# Substitutions in a minibinder directed at a DUF3795 protein

The target was a DUF3795 domain-containing protein from Chloroflexota. Its binding site combined helices and loops, presenting aromatic side chains and exposed backbone among polar and charged residues.

Target sequence: MEFFMDFILHAYCGLYCGACPILLQTKSGTSTEQCYGCKSEQTVGYCTSCGIKRCTTQKGYEFCIECPDLNTCGQMMKFVKDTNWVNQHGVLRNMEMIRCDGLSNWLKSQDNRWRCKSCDTSHSWWDETCPQCGQTVASCKEVGI

Starting binder, a helical protein of 91 residues: SSLAIVEQLQRMMQEKRENSGVEDAYENFGQMEQFVLQPHKHFTLEEQAELKAIYDDVAANHETLTEEDVDGYYDQALAAIERIRQRVAAQ

Predicted structure:
Amino acid sequence: MEFFMDFILHAYCGLYCGACPILLQTKSGTSTEQCYGCKSEQTVGYCTSCGIKRCTTQKGYEFCIECPDLNTCGQMMKFVKDTNWVNQHGVLRNMEMIRCDGLSNWLKSQDNRWRCKSCDTSHSWWDETCPQCGQTVASCKEVGI
Amino acid sequence: SSLAIVEQLQRMMQEKRENSGVEDAYENFGQMEQFVLQPHKHFTLEEQAELKAIYDDVAANHETLTEEDVDGYYDQALAAIERIRQRVAAQ
């Protein structure tokens, strides 16, 4: 598969872009629009217009957990409590894991989390069955975070 | 179910309309696009393209949007979403 640029699978907010359905579609060549990750030069939709991304890049941070005001940040609190986007509910824990375990270890853990145990195919946050083999996989809704 | 998903999109956009200002439109319509671009069986390609076109227009003009502009974009989006809801409900 030929790709226009490298994928960046970590986001400023603590999301793992490797489980984003649009990024996965880009990797499989089935996307109508291409996304190479929040921190890449090609994104779509919310990631292009994201206020968290604008804030962290303006302040020069790699992640929101570097911000001394994170505990009182209204924008982050709104983000993590958004009932329409349950995949966002775990980002504070994700960033704590990045800080404690390091980015490389966290990325390996996330890669394992979002893979089908039967056929090793990556699946999205929202998948309840593996897109390749049809076996049950754990979506972000099942973990309730 | 497809109906639950389309109704969730509808509620999300209604809430954003009621609780946001002009300065939030770029992000809000970006969330709409993100919602419909996921590889779900809930939206046809034509439905995705219609909602994406609304987002694209917002994005192209985001620095100069007025309240009247944004209200018009919500009218367009909610009308399209209601047509999708009606299609899904009829299935």
């Amino acid at each position: 598969m030929e790709f226009f640029m490298d994928f960046i699978l970590h986001a400023y907010c603590g999301l793992y872009c490797g489980a984003c359905p649009i990024l996965l579609q880009t990797k499989s060549g089935t996307s109508t629009e291409q996304c190479y990750g929040c921190k890449s030069e090609q994104t779509v939709g919310y990631c292009t217009s994201c206020g968290i991304k604008r804030c962290t890049t303006q302040k020069g941070y790699e992640f929101c957990i570097e911000c001394p005001d994170l505990n009182t940040c209204g924008q982050m609190m709104k983000f993590v409590k958004d009932t329409n986007w349950v995949n966002q509910h775990g980002v504070l824990r994700n960033m704590e894991m990045i800080r404690c375990d390091g980015l490389s270890n966290w990325l390996k853990s996330q890669d394992n989390r979002w893979r089908c145990k039967s056929c090793d195919t990556s699946h999205s946050w929202w998948d309840e069955t593996c897109p390749q083999c049809g076996q049950t996989v754990a979506s972000c809704k099942e973990v309730g975070i | 179910s497809s109906l639950a998903i389309v109704e969730q999109l509808q509620r999300m956009m209604q809430e954003k309309r009621e609780n946001s200002g002009v300065e939030d439109a770029y992000e809000n319509f970006g969330q709409m696009e993100q919602f419909v671009l996921q590889p779900h069986k809930h939206f046809t390609l034509e439905e995705q393209a219609e909602l994406k076109a609304i987002y694209d227009d917002v994005a192209a003009n985001h620095e100069t949007l007025t309240e009247e502009d944004v209200d018009g974009y919500y009218d367009q989006a909610l009308a399209a979403i209601e047509r999708i809801r009606q299609r899904v409900a009829a299935q």

All structures and binding outcomes described here were computed, not measured. Each mutant was made from the running best, initially the starting binder, and compared with it. Substitutions were carried forward only where stated.

## 1. Q34H

Binder Q34, in helix 2, lay against target Y46 and W85. Once Q34H was introduced, predicted binding became much tighter, and the mutant became the running best. Histidine kept both contacts and reached target I22, while binder K16 gained a salt bridge to target D82. The flat ring may have fitted this largely nonpolar patch better in this background.

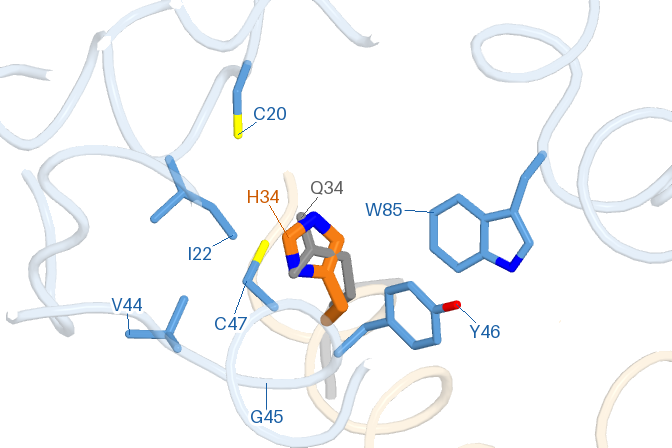
Q34H near target I22, Y46 and W85, with the old side chain gray, the new one orange and target residues blue. Here and below, any dashes link polar atoms that lie close in one sampled model; only those that persist from model to model count as bonds in the text.

## 2. G30S

Binder G30, in helix 2, shared a backbone-to-backbone hydrogen bond with target Y46. There was reason to expect that G30S made binding much weaker. The mutant could not be placed reliably on the target. Glycine lets two backbones approach closely, and even a small side chain probably obstructed that approach.

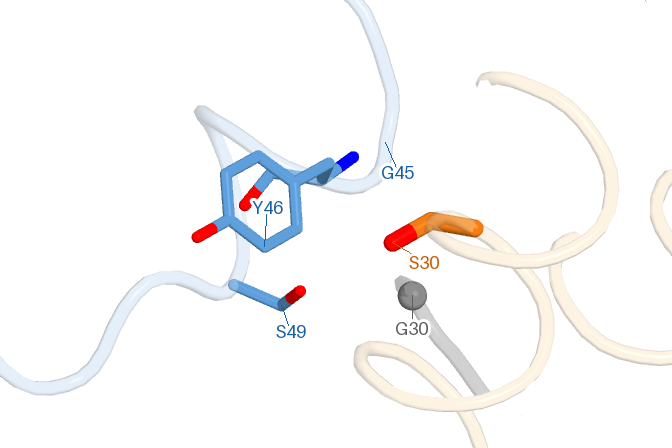
G30S beside target G45, Y46 and S49.

## 3. E33I

Binder E33, in helix 2, rested on target G45. For E33I, the computed verdict was no appreciable difference. Isoleucine kept that contact, while binder Q38 reached target I22 and binder Q48 hydrogen-bonded to target T32. Covering G45 apparently did not require a negative charge.

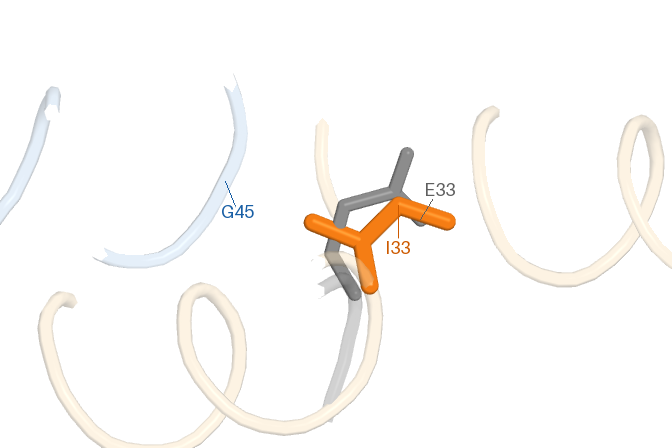
E33I beside target G45.

## 4. E15R

Binder E15, in helix 1, hydrogen-bonded to target N84. Due to E15R, the modelled interaction was severely undermined. Arginine found no lasting partner, and binder K16 and E33 lost their respective contacts with target D82 and G45. Unlike glutamate, an arginine side chain cannot accept a hydrogen bond from asparagine, which may have loosened this edge of the interface.

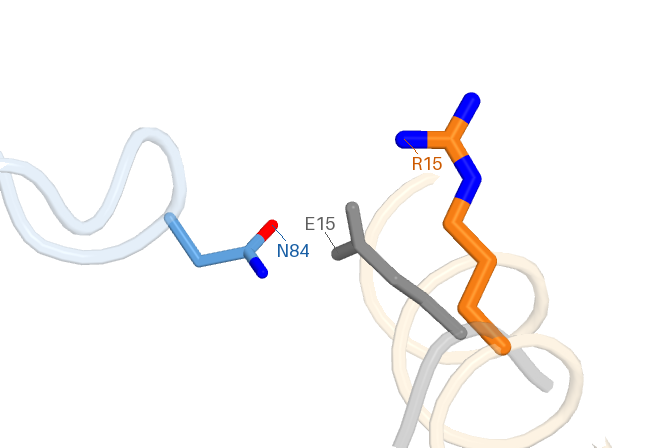
E15R beside target N84.

## 5. K16R

Binder K16, in helix 1, formed a salt bridge with target D82. The K16R mutant was predicted to associate about as readily as the running best. Arginine preserved the bridge, although binder Q31 lost its hydrogen bond to target W85. Either positive side chain seemed able to pair with the aspartate.

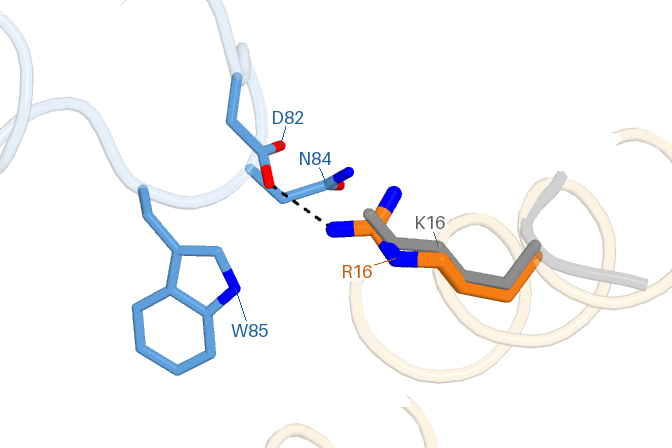
K16R near target D82, N84 and W85.

## 6. Q31N

Binder Q31, in helix 2, lay against target Y46 and W85 and hydrogen-bonded to the latter. With Q31N introduced, predicted binding became neither tighter nor weaker. Asparagine reproduced these interactions, suggesting that an amide on a side chain one carbon shorter was still within reach.

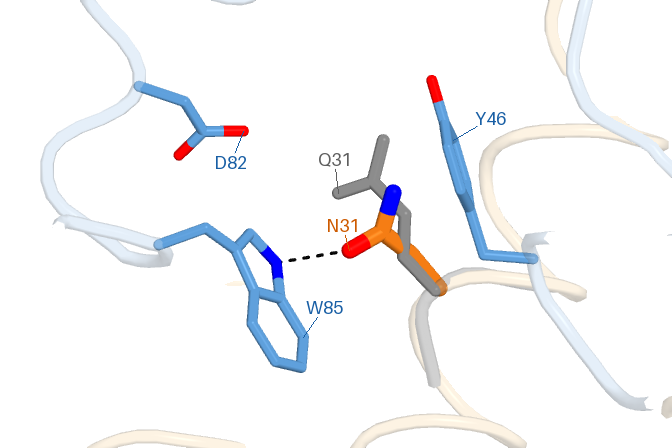
Q31N near target Y46, D82 and W85.

## 7. E15I

E15I replaced the helix 1 glutamate that hydrogen-bonded to target N84. There was reason to expect much weaker binding as a result. No dependable bound arrangement emerged. Isoleucine has no polar group to offer N84, and together with E15R, this suggested a need for glutamate's hydrogen-bond acceptor or its negative charge.

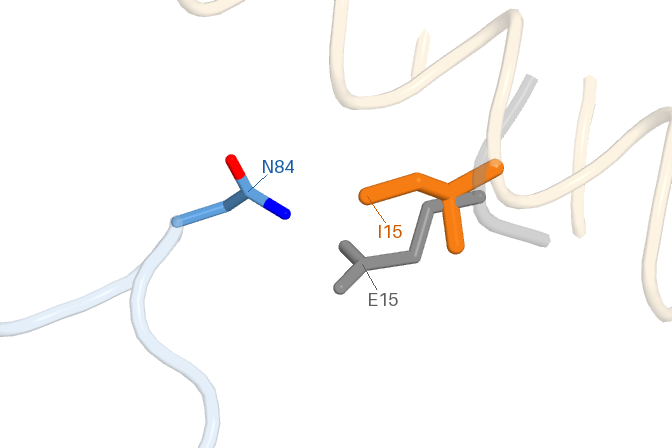
E15I beside target N84.

## 8. E33K

E33K reversed the charge of the helix 2 residue resting on target G45. The computed verdict was worse binding. Lysine still touched G45 and added a salt bridge to target E33, so the contacts did not explain the decline. A new pair of opposite charges was no guarantee of improvement.

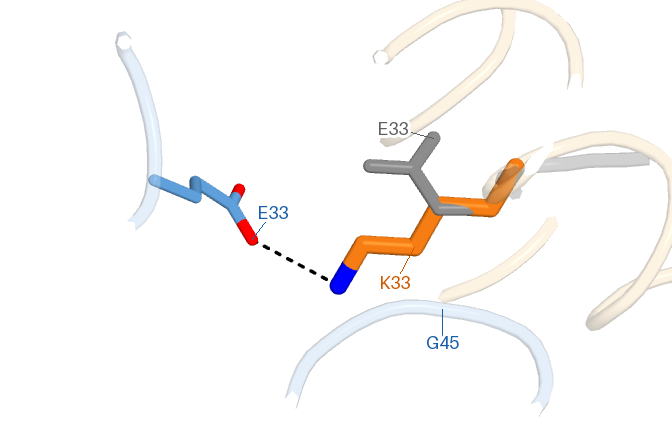
Binder substitution E33K near target E33 and G45.

## 9. F35N

Binder F35, in helix 2, sat against target W85. Due to F35N, the predicted interaction was greatly weakened, and the binder's position on the target became uncertain. A small polar amide probably could not replace the broad hydrophobic face that phenylalanine presented to tryptophan.

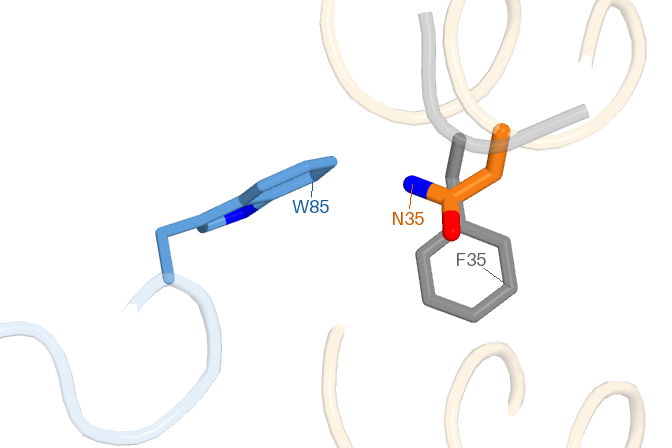
F35N beside target W85.

## 10. K52E

Binder K52, in helix 3, lay alongside target E33. The K52E mutant was predicted to associate less readily than the running best. The new glutamate sat close to that acidic target residue, and the backbone hydrogen bond between binder Y26 and target S49 disappeared. Repulsion between like charges was the likely cause.

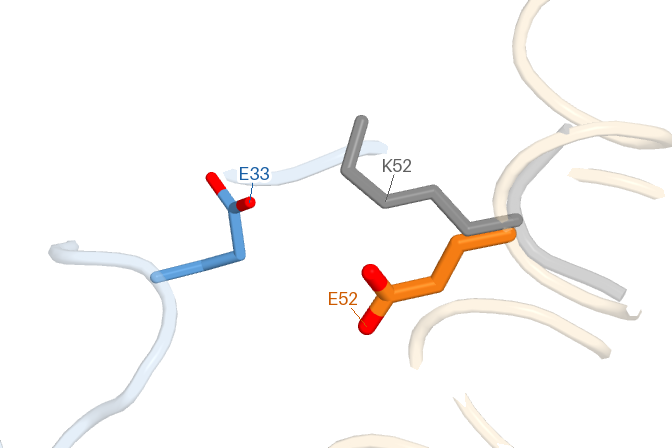
K52E beside target E33.

## 11. Q8S

Binder Q8, in helix 1, only grazed target N84. Once Q8S was introduced, predicted binding remained about the same. Serine made no persistent contact with the target, suggesting that the glutamine had contributed little from its peripheral position.

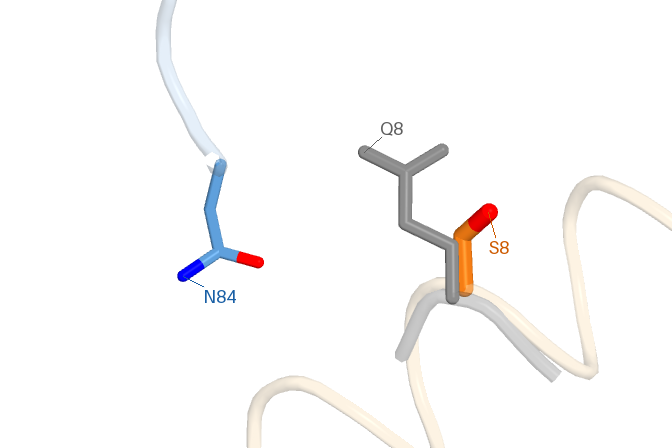
Q8S near target N84.

## 12. Q38K

Binder Q38, at the end of helix 2, touched target P21. There was reason to expect that Q38K made binding neither stronger nor weaker. Lysine lay against both P21 and W126 of the target. Its long hydrocarbon stem presumably served this nonpolar surface about as well as glutamine had.

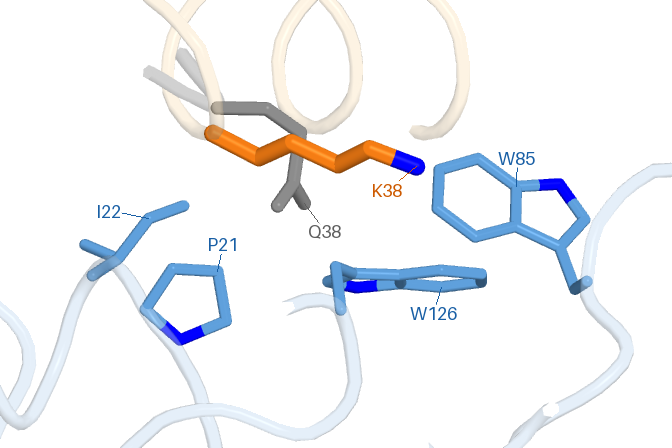
Q38K near target P21, I22, W85 and W126.

## 13. L37F

Binder L37, in helix 2, nestled among target I22, E33 and V44. For L37F, the computed verdict was worse binding. Phenylalanine retained only the contact with target E33, and the backbone hydrogen bond between binder Y26 and target S49 was lost. The larger, rigid ring probably fitted poorly where branched leucine had reached both aliphatic residues.

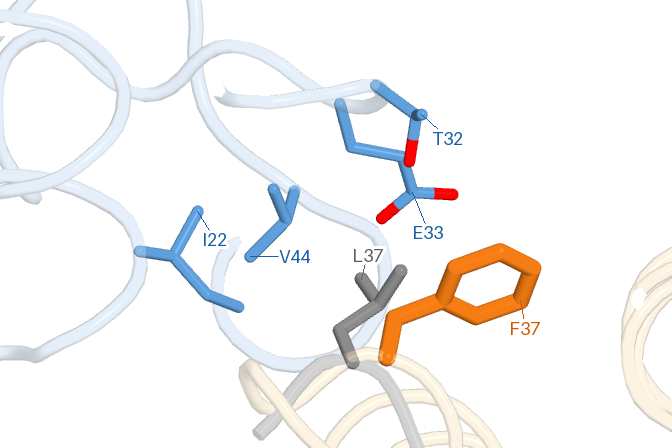
L37F near target I22, T32, E33 and V44.

## 14. Q38E

Q38E placed an acid at the helix 2 position that touched target P21. Due to this substitution, the modelled interaction was reinforced, and the mutant became the running best. E38 contacted target P21 and I22, hydrogen-bonded to target W126 and made a backbone hydrogen bond with target Q25. Binder D24 also gained a salt bridge to target K78, and binder H40 engaged target Q25 and T32. A carboxylate is a good acceptor for tryptophan's ring NH, which may have anchored this end of the helix.

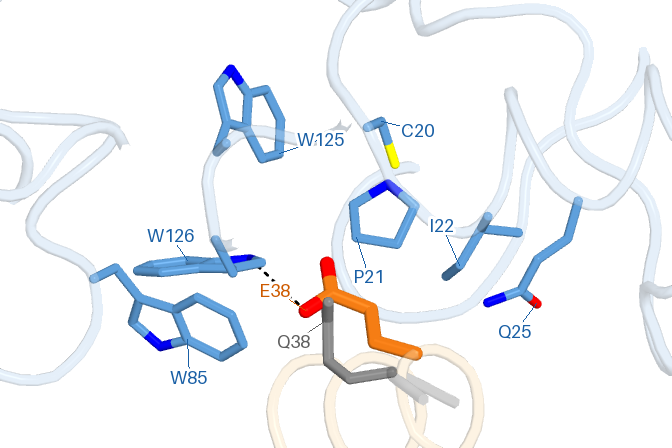
Q38E near target P21, I22, Q25 and W126.

## 15. H34Q

Binder H34, in helix 2, touched target I22, Y46 and W85, and H34Q restored the starting residue. This mutant was predicted to associate less readily than the running best. Glutamine kept the aromatic contacts and hydrogen-bonded to the Y46 backbone, but no longer reached I22. Binder E27 gained a salt bridge to target R54, whereas the bridges to target D82 and K78 vanished, as did the bond between binder E38 and target Q25. These losses plausibly outweighed the gains.

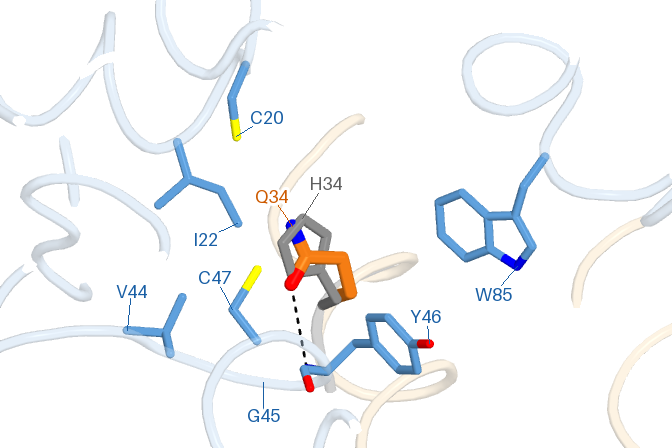
H34Q near target I22, Y46 and W85.

## 16. E33D+H34Q

In helix 2, binder E33 rested on target G45, and binder H34 on target I22, Y46 and W85. Once E33D+H34Q was introduced, predicted binding became tighter, and both substitutions entered the running best. D33 stayed on G45, while Q34 touched both aromatic residues and bonded to the Y46 backbone. Binder E27 and Y55 gained hydrogen bonds to target Y46 and S49, respectively, and binder Q31 lost its bond to target W85.

Because H34Q alone had been unfavorable, E33D appeared to make the difference, at least alongside Q34. The shorter aspartate may have let the helix settle better against the target loop.

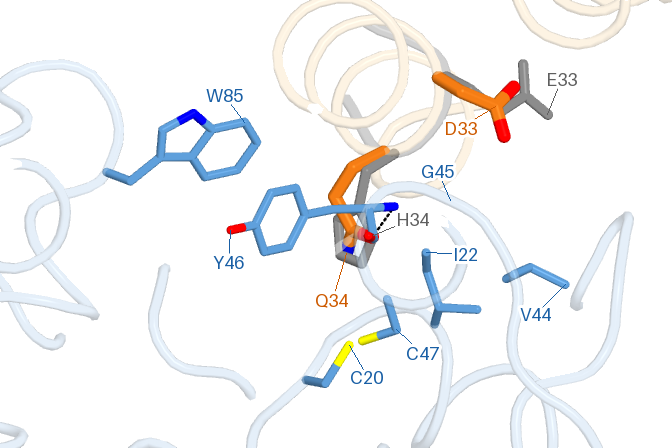
E33D+H34Q near target I22, G45, Y46 and W85.

## 17. E38F+H40S

Binder E38, ending helix 2, engaged target P21, I22, Q25 and W126, while binder H40, in the following loop, hydrogen-bonded to the backbone of target T30. There was reason to expect that E38F+H40S made binding much weaker. Phenylalanine touched target C20, P21, I22, W85, W125 and W126, but serine held no stable contact. Hydrogen bonds disappeared at both positions, and also from binder E15 to target N84 and from binder E27 and Q34 to target Y46. Broader packing apparently failed to offset these losses, although neither substitution could be blamed individually.

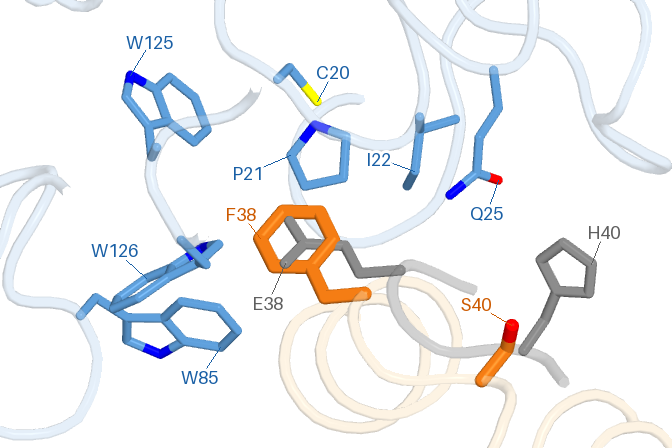
E38F+H40S near target P21, I22, Q25, W125 and W126.

## 18. M12K

Binder M12, in helix 1, lay against target N84 and W85. Due to M12K, the predicted interaction was severely undermined, and no trustworthy complex was obtained. Lysine resembles methionine in length and flexibility, but its charge was probably costly to shield from water beside the tryptophan.

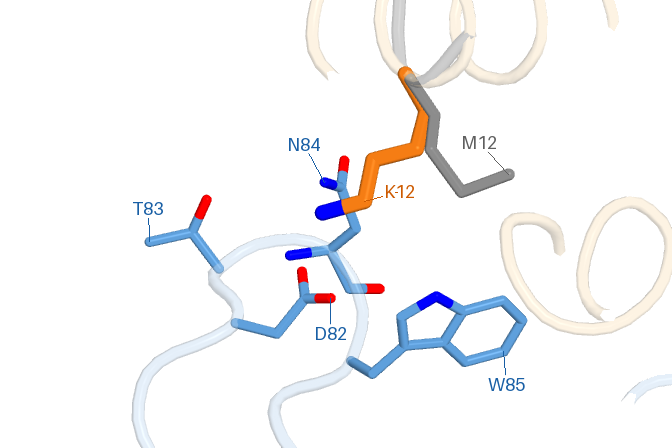
M12K, superimposed on the earlier design's pose, near target D82, T83, N84 and W85.

## 19. P39G

Binder P39, in the loop after helix 2, had no consistent contact with the target in the running best. The P39G mutant was predicted to associate more readily, and it became the running best. Glycine likewise had no regular partner. Binder Q31 and Y55 gained hydrogen bonds to target D82 and T48, respectively, while bonds from binder Y26, Q48 and Y55 to target S49, T32 and G45 were lost. A more flexible loop may have let the helices adjust, but the contacts gave no clear explanation.

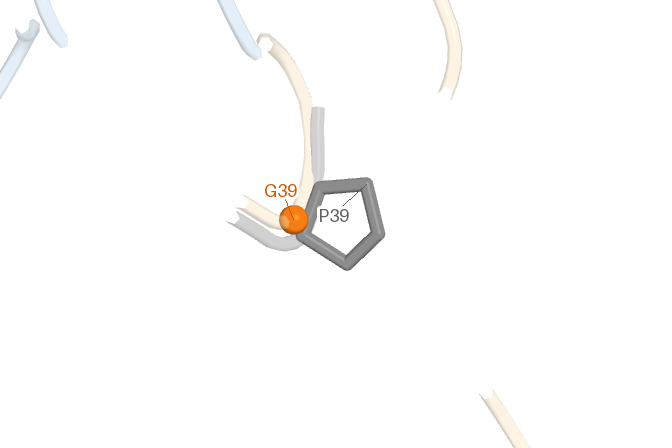
P39G, with no target residue near enough to be drawn.

## The resulting design and the target's preferences

The best design overall was mutant 19, which carried E33D+Q38E+P39G relative to the start, position 34 having returned to glutamine. It was predicted to bind far better than the starting binder, with a confidently modelled interface.

Final sequence: SSLAIVEQLQRMMQEKRENSGVEDAYENFGQMDQFVLEGHKHFTLEEQAELKAIYDDVAANHETLTEEDVDGYYDQALAAIERIRQRVAAQ

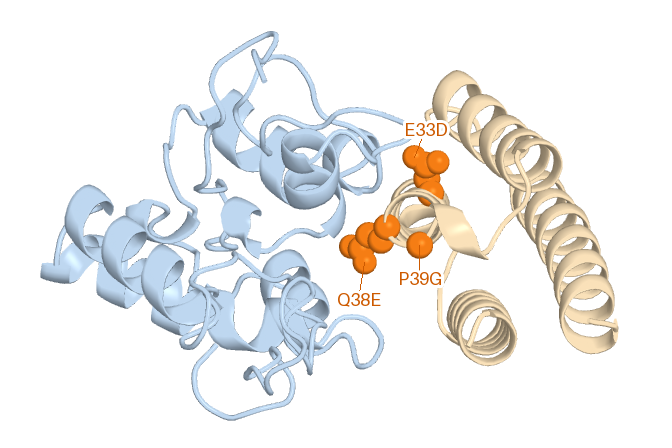
The final complex, with the target pale blue, the binder pale orange and side chains that differ from the start as orange spheres.

The predictions favored a binder that covered target Y46 and W85 while closely approaching the backbone around Y46. This called for glycine at binder position 30, hydrophobic side chains such as M12 and F35 against target W85, and leucine at 37 against target I22 and V44. Either amide served at binder position 31. Positions 33 and 34 were best considered together: histidine was preferred at 34 beside glutamate, but aspartate with glutamine surpassed that pair.

Around this core, the predictions favored glutamates at binder positions 15 and 38, hydrogen-bonding to target N84 and W126, along with lysine at 52 near target E33 and glycine at loop position 39. Lysine and arginine served equally at 16, opposite target D82.

The binder changes they disfavored were adding a side chain at 30, placing polar or charged residues at 12 or 35, replacing the acid at 15, and introducing an aromatic ring at 37, a positive charge at 33 or a negative charge at 52. They also argued against exchanging the hydrogen bonds of 38 and 40 together for bulkier packing.